# A nanobody against the phosphocarrier protein HPr

Target, HPr from Planctomycetota: MDKSATRRVVVSRPTGLHARPCVAVATMARRFRSKIKVRCHRQTVDASDVLQLLTLGAGQGTELVLLADGPDAEEALDALEQLFANDFVLPETFGKSAGGE

Starting nanobody (VHH): QVQLVESGGGSVQAGGSLRLSCAASGNTSSINRMGWFRQGPGKEREGVASIKIGDGSTYYTDSVKGRFTISQDNAKNTIYLQMNSLKPEDTAMYFCAGTVLYPGGRYGPVPILYWGRGTQVTVSS

Here is the predicted structure of the unmutated complex.
Amino acid sequence: MDKSATRRVVVSRPTGLHARPCVAVATMARRFRSKIKVRCHRQTVDASDVLQLLTLGAGQGTELVLLADGPDAEEALDALEQLFANDFVLPETFGKSAGGE
Amino acid sequence: QVQLVESGGGSVQAGGSLRLSCAASGNTSSINRMGWFRQGPGKEREGVASIKIGDGSTYYTDSVKGRFTISQDNAKNTIYLQMNSLKPEDTAMYFCAGTVLYPGGRYGPVPILYWGRGTQVTVSS
């Protein structure tokens, strides 16, 4: 069953949505089956596209709207919301002791 | 590894035109997106335009829509930026960027970002 979801997030990094955050966002977005977009003001970009994300030029304090459409939309936005909250560190140990190897 | 080399920069009067080129070399078959970014004096690097290599779809920042056109020549592994109606505000170092999908961790391919060294564009009043 396809779902639609939206989530508001804020760019908290002093340097804004730079290359490393954009790579992290794109990496996370590609893990889900849903189509995910990011809206900043009047611009909407593909969350799986590093170059489009960088083009937003979102600075510290900028509010973004995450939009997902697909079977795992809520799960995708939950993961992305956490990514924004955790300084764009990918949760490779998510749910298990993956970090412990 | 991928290398990106820009060319075509230079000086031009306001209202003029320039065409930038970015040639990709190395493991180019895995490049899935390319684009142009710019950094003006005292400013942060900002996006200009990008193209999806597979289907050719394009994205532009608002300040250049209608004036700049990104295009590709897949036979030469090259993208172009046709810049028309240039303004002094377009003065910047222009950088080519590209992404490669790095094969396969547990969750599938991971994008890797590559930058060129840049080419200077100067637009005088």

The starting binder sits across two helical stretches of HPr. One carries target T27, R30 and R31. The other, just after D49, presents V50, L51, Q52, L54 and T55, and beside it lies a strand bearing Q43 and V45. All structures and binding effects here are computed predictions, not experimental measurements.

Each trial is compared with the baseline, the best design up to that point. Substitutions are always in the binder, and numbering runs sequentially along each chain rather than following an antibody scheme.

## The strand and the neighboring helices

Trial 1 makes Y59P in CDR2. The tyrosine hydrogen-bonds to target Q43 and packs against V45, Q52 and T55. The substitution is predicted to destabilize the complex. Proline keeps no steady contact with HPr, probably because it has neither the reach of the aromatic ring nor its hydroxyl.

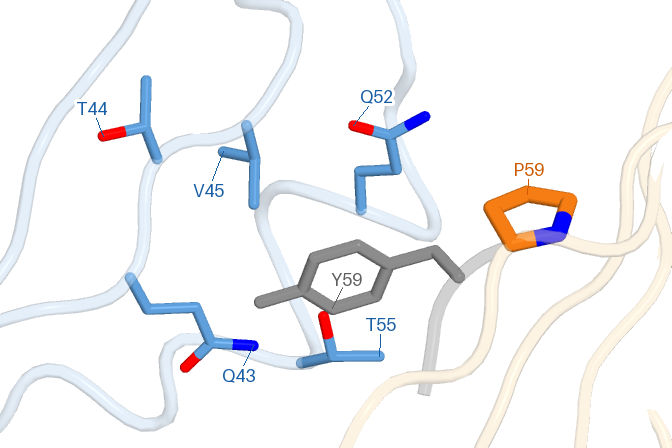
Y59P near target Q43, V45, Q52 and T55, with the old side chain in gray, the new one in orange and target residues in blue. Here and below, any dashes link polar atoms that lie close in one sampled model; a bond that most other predictions lack is treated as absent in the text.

Trial 2 tests P111Q in CDR3, where the proline rests on target T27 and V50. This design comes out behind in the prediction. Glutamine keeps V50 but loses T27. A compact, rigid ring may suit this largely nonpolar spot better than a flexible polar chain does.

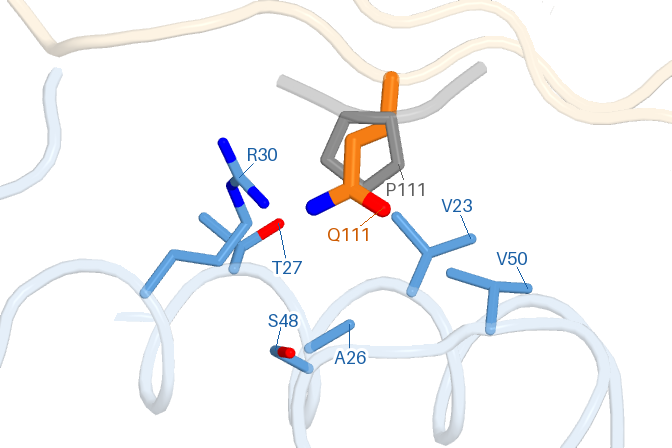
P111Q with target V23, A26, T27, R30 and V50.

Trial 3 makes Y59R, again replacing the tyrosine that spans target Q43, V45, Q52 and T55. It is predicted to be deleterious. Arginine hydrogen-bonds to the backbone of target T44 and packs on Q52, but gives up the rest. Elsewhere, binder L113 gains target A19 and V50, while binder S50 loses target L51. Length and hydrogen bonding seem not to replace the broad face of a ring.

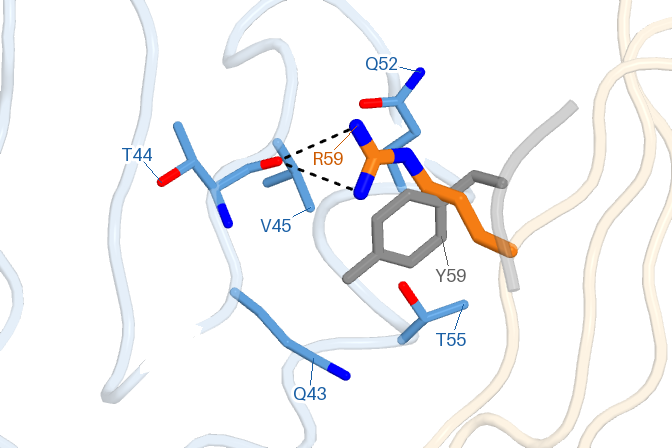
Y59R beside target Q43, T44, V45, Q52 and T55.

Trial 4 introduces G54R at a CDR2 glycine with no steady target contact. The substitution is predicted to stabilize the complex and enters the baseline. The arginine makes no steady contact either, so its own interactions do not explain the gain. However, binder K52 now forms a salt bridge with target D46, and binder Y107 hydrogen-bonds to the backbone of target L90 and packs on F94. The effect may be indirect, through how the loops settle.

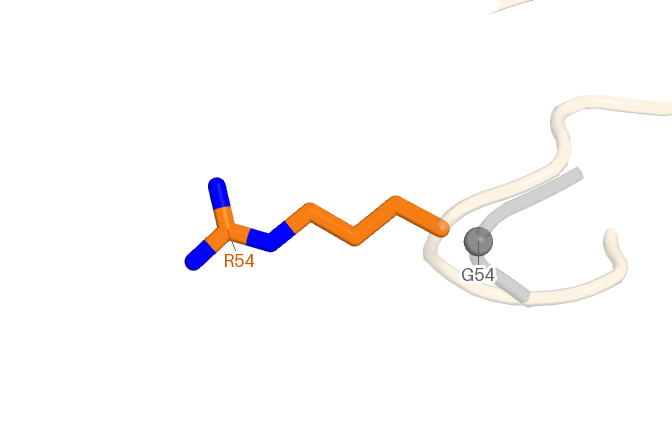
G54R, with no target residue close enough to be drawn.

## Around target V50 and L51

Trial 5 makes L113I in CDR3, where leucine only grazes target A19, L51 and L54. The change is predicted to be neutral and is not kept. Isoleucine packs on target V50, and binder P111 picks up target V23. Either aliphatic shape appears acceptable beside this hydrophobic patch.

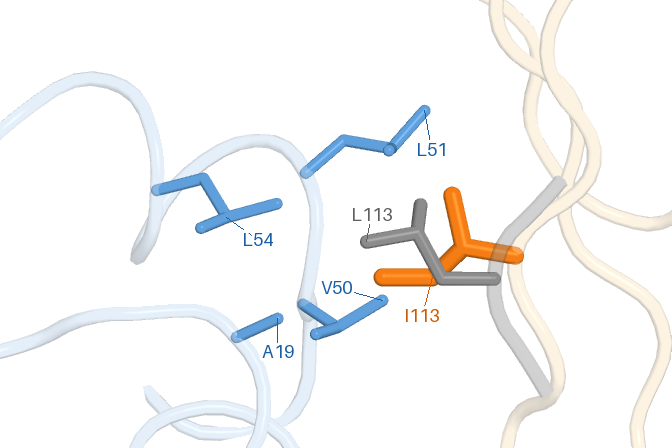
L113I among target A19, V50, L51 and L54.

Trial 6 tests S50A, at a CDR2 serine lying against target L51. The design comes out level in the prediction, so serine stays. Alanine hardly reaches L51, while binder F37 gains target T55 and binder P111 gains target V23. The serine hydroxyl seems dispensable, as might be expected next to a leucine.

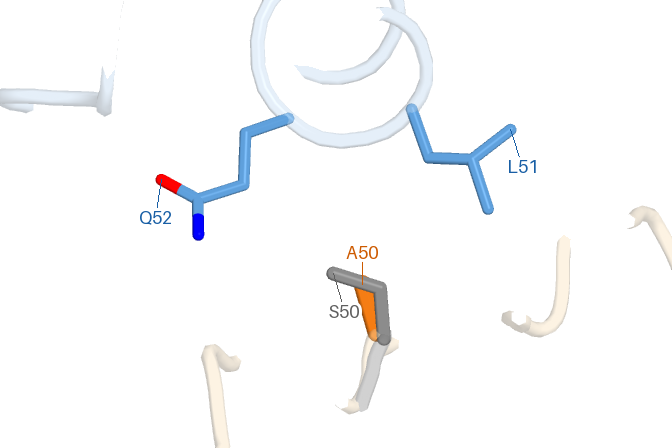
S50A next to target L51 and Q52.

Trial 7 combines G35Q+Y59G+A97L. Binder G35 and A97 only brush target L51, whereas Y59 has its full set of contacts with the strand and helix. The combination is predicted to be neutral and is not carried forward. The binder adopts a different pose, in which Q35 grazes target F94 and A98, G59 grazes target A98 and G99, and L97 has no steady contact. Because the binding mode has changed, the tie does not show that Y59 is dispensable in the original pose.

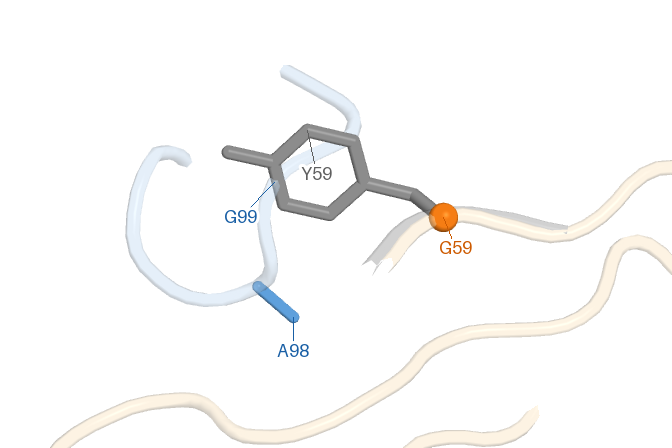
Y59G near target A98 and G99, with the old binder laid onto the new pose.

## CDR3 and the target's C-terminal loop

Trial 8 makes G108Q, at a glycine in marginal contact with target R31. Predicted stability is essentially unchanged, and the baseline stands. Glutamine packs on R31, but the neighboring binder Y107 loses its packing on target L90 and its hydrogen bonds to the backbone of L90 and P91. The gain and the losses may offset one another.

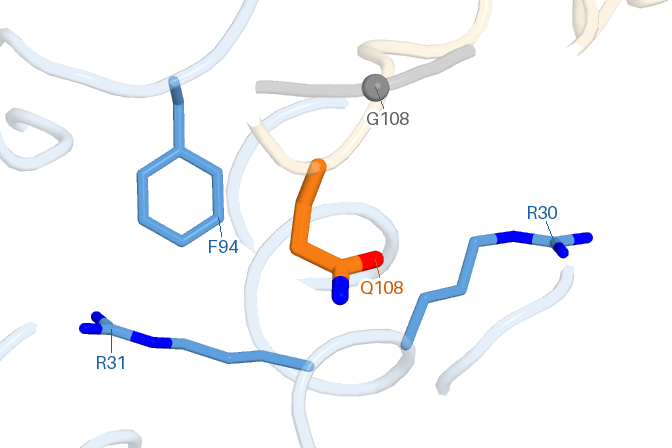
G108Q with target R30, R31 and F94.

Trial 9 combines Y59H+R106Q+Y107F. Binder Y59 contacts target Q43, V45, Q52 and T55, and binder R106 skims E92 and G95. Binder Y107 packs on target L90, P91 and F94 and hydrogen-bonds to the backbone of L90 and P91. Together the substitutions are predicted to destabilize the complex. H59 retains only Q52 and T55, Q106 just brushes E92, and F107 packs on L90, P91 and E92 without hydrogen bonds. Losing the strand contacts echoes trials 1 and 3, but no single change can be blamed.

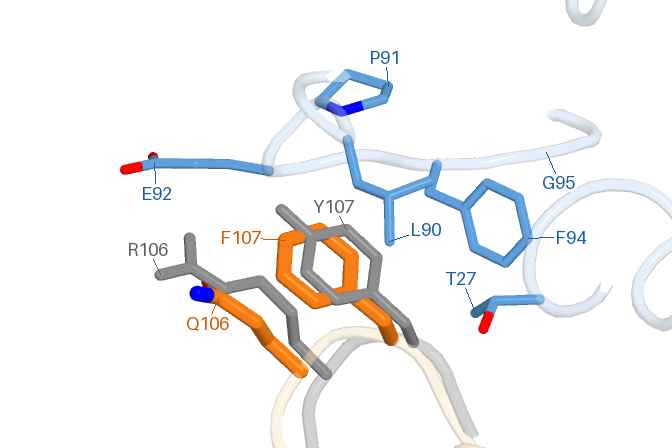
Y107F and R106Q near target L90, P91, E92, F94 and G95.

## Around target D46 and D49

Trial 10 reverses a charge with K52D, at the CDR2 lysine that pairs with target D46. The design falls behind in the prediction. Aspartate has no steady contact, and binder R33 loses target L51. Binder Y107 also lets go of target L90, though it gains E92. The likely cause is that a salt bridge has been traded for a negative charge facing an acidic patch.

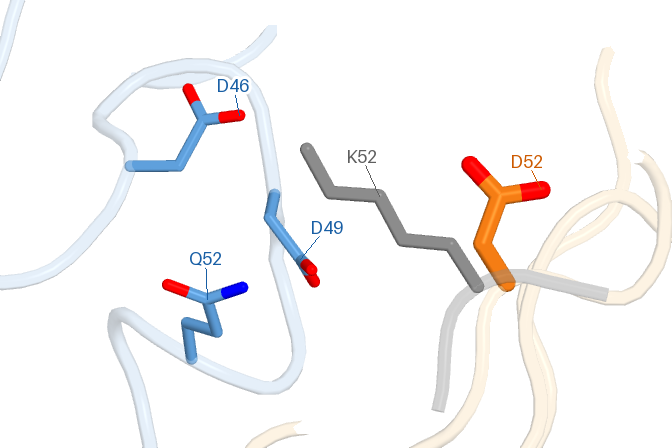
K52D with target D46, D49 and Q52.

Trial 11 makes R33A in CDR1. The arginine forms a salt bridge with target D49, packs on D49 and L51, and lies near the like charge of target R30. The substitution is predicted to be beneficial and joins G54R in the baseline. Alanine has only faint contact with D49 and L51. Relief of repulsion from R30 may outweigh the lost bridge, so a charged residue should be judged against all its neighbors.

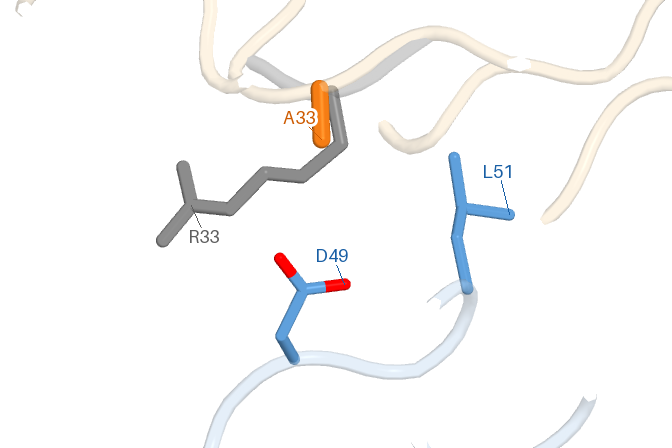
R33A beside target D49 and L51.

## CDR3 along the R30 helix and its surroundings

Trial 12 repeats L113I on the new baseline, where leucine still only skims target A19, L51 and L54. It is again predicted to be neutral and is set aside. Isoleucine packs on target V50 as before, which suggests that this contact adds little by itself.

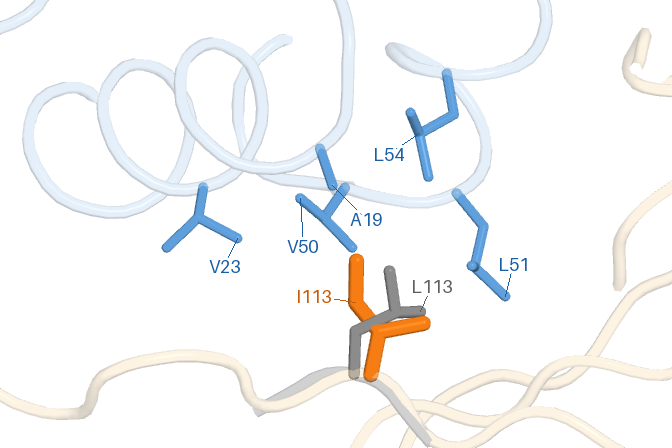
L113I with target A19, V23, V50, L51 and L54.

Trial 13 tests Y107R, replacing a ring that in this baseline packs on target L90 and F94. The prediction puts the two designs about even, and tyrosine stays. Arginine packs on target R31 and E92 instead, and binder D62 loses a contact with target Q43. Proximity to acidic E92 may be balanced by repulsion from R31, and the position evidently tolerates more than aromatic residues.

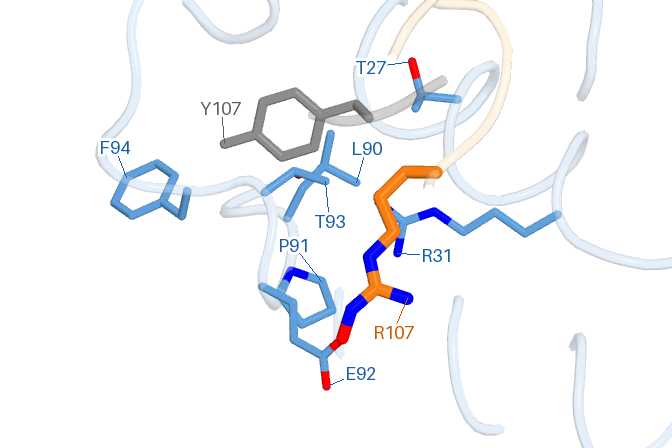
Y107R among target R31, L90, P91, E92 and F94.

Trial 14 combines P103L+P109E+L113I, all in CDR3. Binder P103 has no steady contact, P109 grazes target T27, and L113 grazes target A19, L51 and L54. The set comes out ahead in the prediction, and all three substitutions enter the baseline. L103 remains without a steady contact, E109 packs on target R30 and forms a salt bridge with it, and I113 packs on target V23 and V50. Since L113I alone was neutral, the new charge pair is a tempting explanation, but neither proline replacement is tested alone.

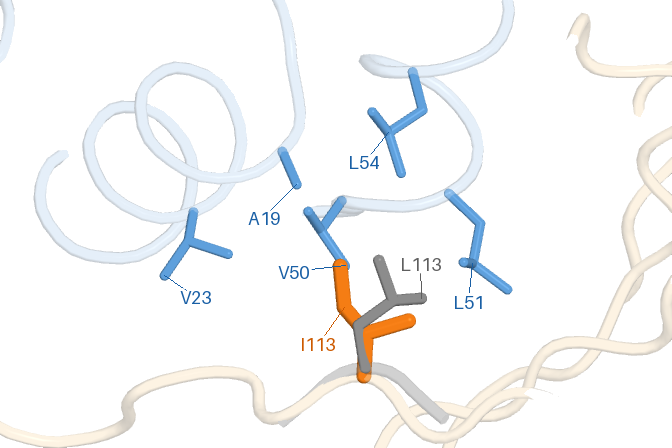
L113I, one of the three substitutions, near target V23, V50, L51 and L54.

Trial 15 makes L101A, shortening a CDR3 leucine that lies against target R30. This is predicted to be deleterious. Alanine scarcely reaches R30. Binder P111 gains target V23 and R30, and binder R106 forms a salt bridge with target E92, but these do not make up the difference. Arginine has a hydrocarbon stem as well as a charged tip, and leucine probably covers that stem.

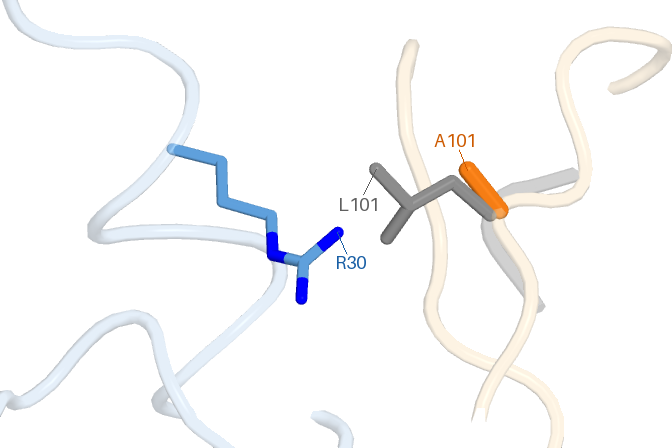
L101A next to target R30.

Trial 16 tests Y107F alone, with tyrosine packed on target L90 and F94. Predicted stability hardly moves, and the baseline is retained. Phenylalanine keeps the same partners, and binder R106 pairs with target E92. The hydroxyl seems unnecessary here. This hints that Y59H or R106Q drove the result of trial 9, although that baseline was different.

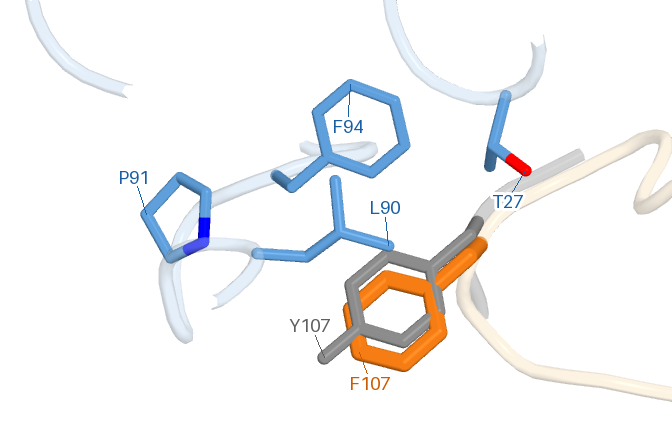
Y107F with target T27, L90, P91 and F94.

Trial 17 combines Y107S+P111E+I113V. Binder Y107 packs on target L90 and F94, P111 on A26 and V50, and I113 on V23 and V50. The combination is predicted to destabilize the complex. S107 has no steady contact, and V113 only brushes target V23, V50 and L54. E111 packs on V23 and V50 and forms a salt bridge with R30, while binder A33 gains target L51. Lost nonpolar packing and a charge placed against valines may both contribute, but they cannot be separated.

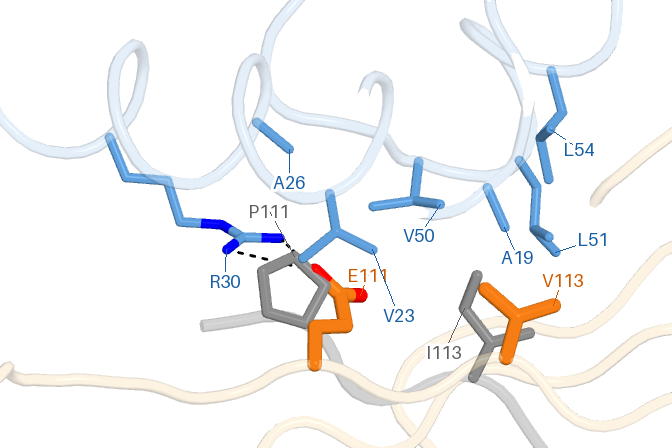
P111E and I113V near target V23, A26, R30, V50 and L54.

Trial 18 makes L101P, again at the leucine resting on target R30. The variant comes out behind in the prediction. Proline has no steady target contact, though binder P111 gains target V23. It may also distort the loop, but the simplest reading, shared with L101A, is that a short side chain cannot cover R30.

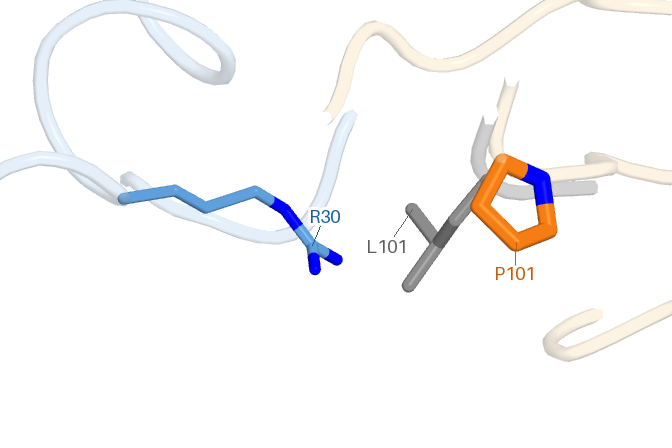
L101P next to target R30.

Trial 19 tests E109D, shortening the glutamate that packs and pairs with target R30. It is predicted to be neutral, so glutamate stays. Aspartate only grazes target T27, R30 and K96, and binder Y107 loses target F94. Meanwhile, binder R106 packs and forms a salt bridge with target E92, and its backbone hydrogen-bonds to that of T93. Either these contacts compensate, or the bridge to R30 matters less than trial 14 suggests.

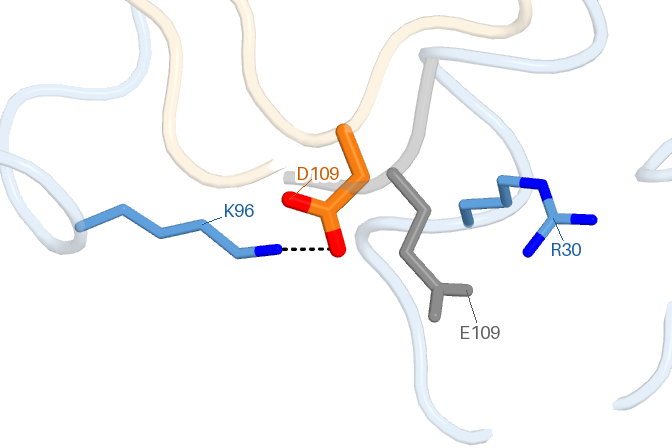
E109D with target R30 and K96.

## The interface as a whole

The best design is the one from trial 14, carrying R33A+G54R+P103L+P109E+L113I. It comes out far ahead of the starting nanobody in the prediction, and its interface is modelled with confidence.

Final sequence: QVQLVESGGGSVQAGGSLRLSCAASGNTSSINAMGWFRQGPGKEREGVASIKIRDGSTYYTDSVKGRFTISQDNAKNTIYLQMNSLKPEDTAMYFCAGTVLYLGGRYGEVPIIYWGRGTQVTVSS

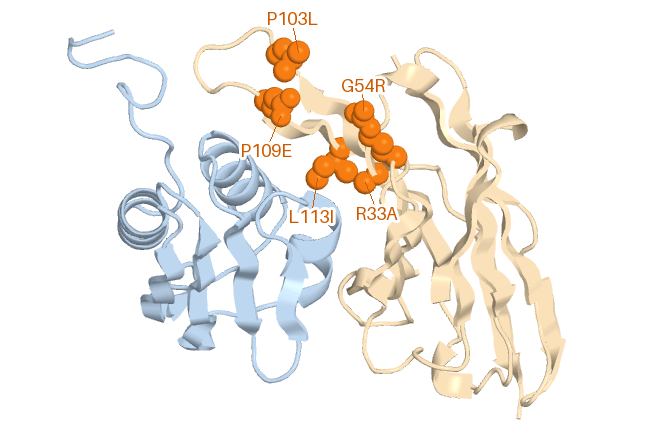
The final complex, with the target in pale blue, the binder in pale orange and the side chains that differ from the start as orange spheres.

The predictions favor a binder that covers the hydrophobic patch at target V50, L51 and L54, here with binder F37, S50, T99, P111 and I113. Position 111 does best as proline among the residues tried, while 50 accepts serine or alanine and 113 accepts leucine or isoleucine. Binder 59 favors tyrosine, which reaches both the strand at target Q43 and V45 and the helix at Q52 and T55. Binder 107 is more permissive, accepting tyrosine, phenylalanine or arginine.

The preferred charges are local. Target D46 favors lysine at binder 52, and arginine at 54 is predicted to help without a steady contact of its own. Around target R30, the favored arrangement is leucine at binder 101 and alanine at 33, with an acid at 109 whose individual contribution is uncertain. The predictions argue against short side chains at 101, an acid at 52, glutamine at 111 and the loss of tyrosine at 59 in this pose. They also disfavor arginine at 33, close to target R30, even though it offers a salt bridge.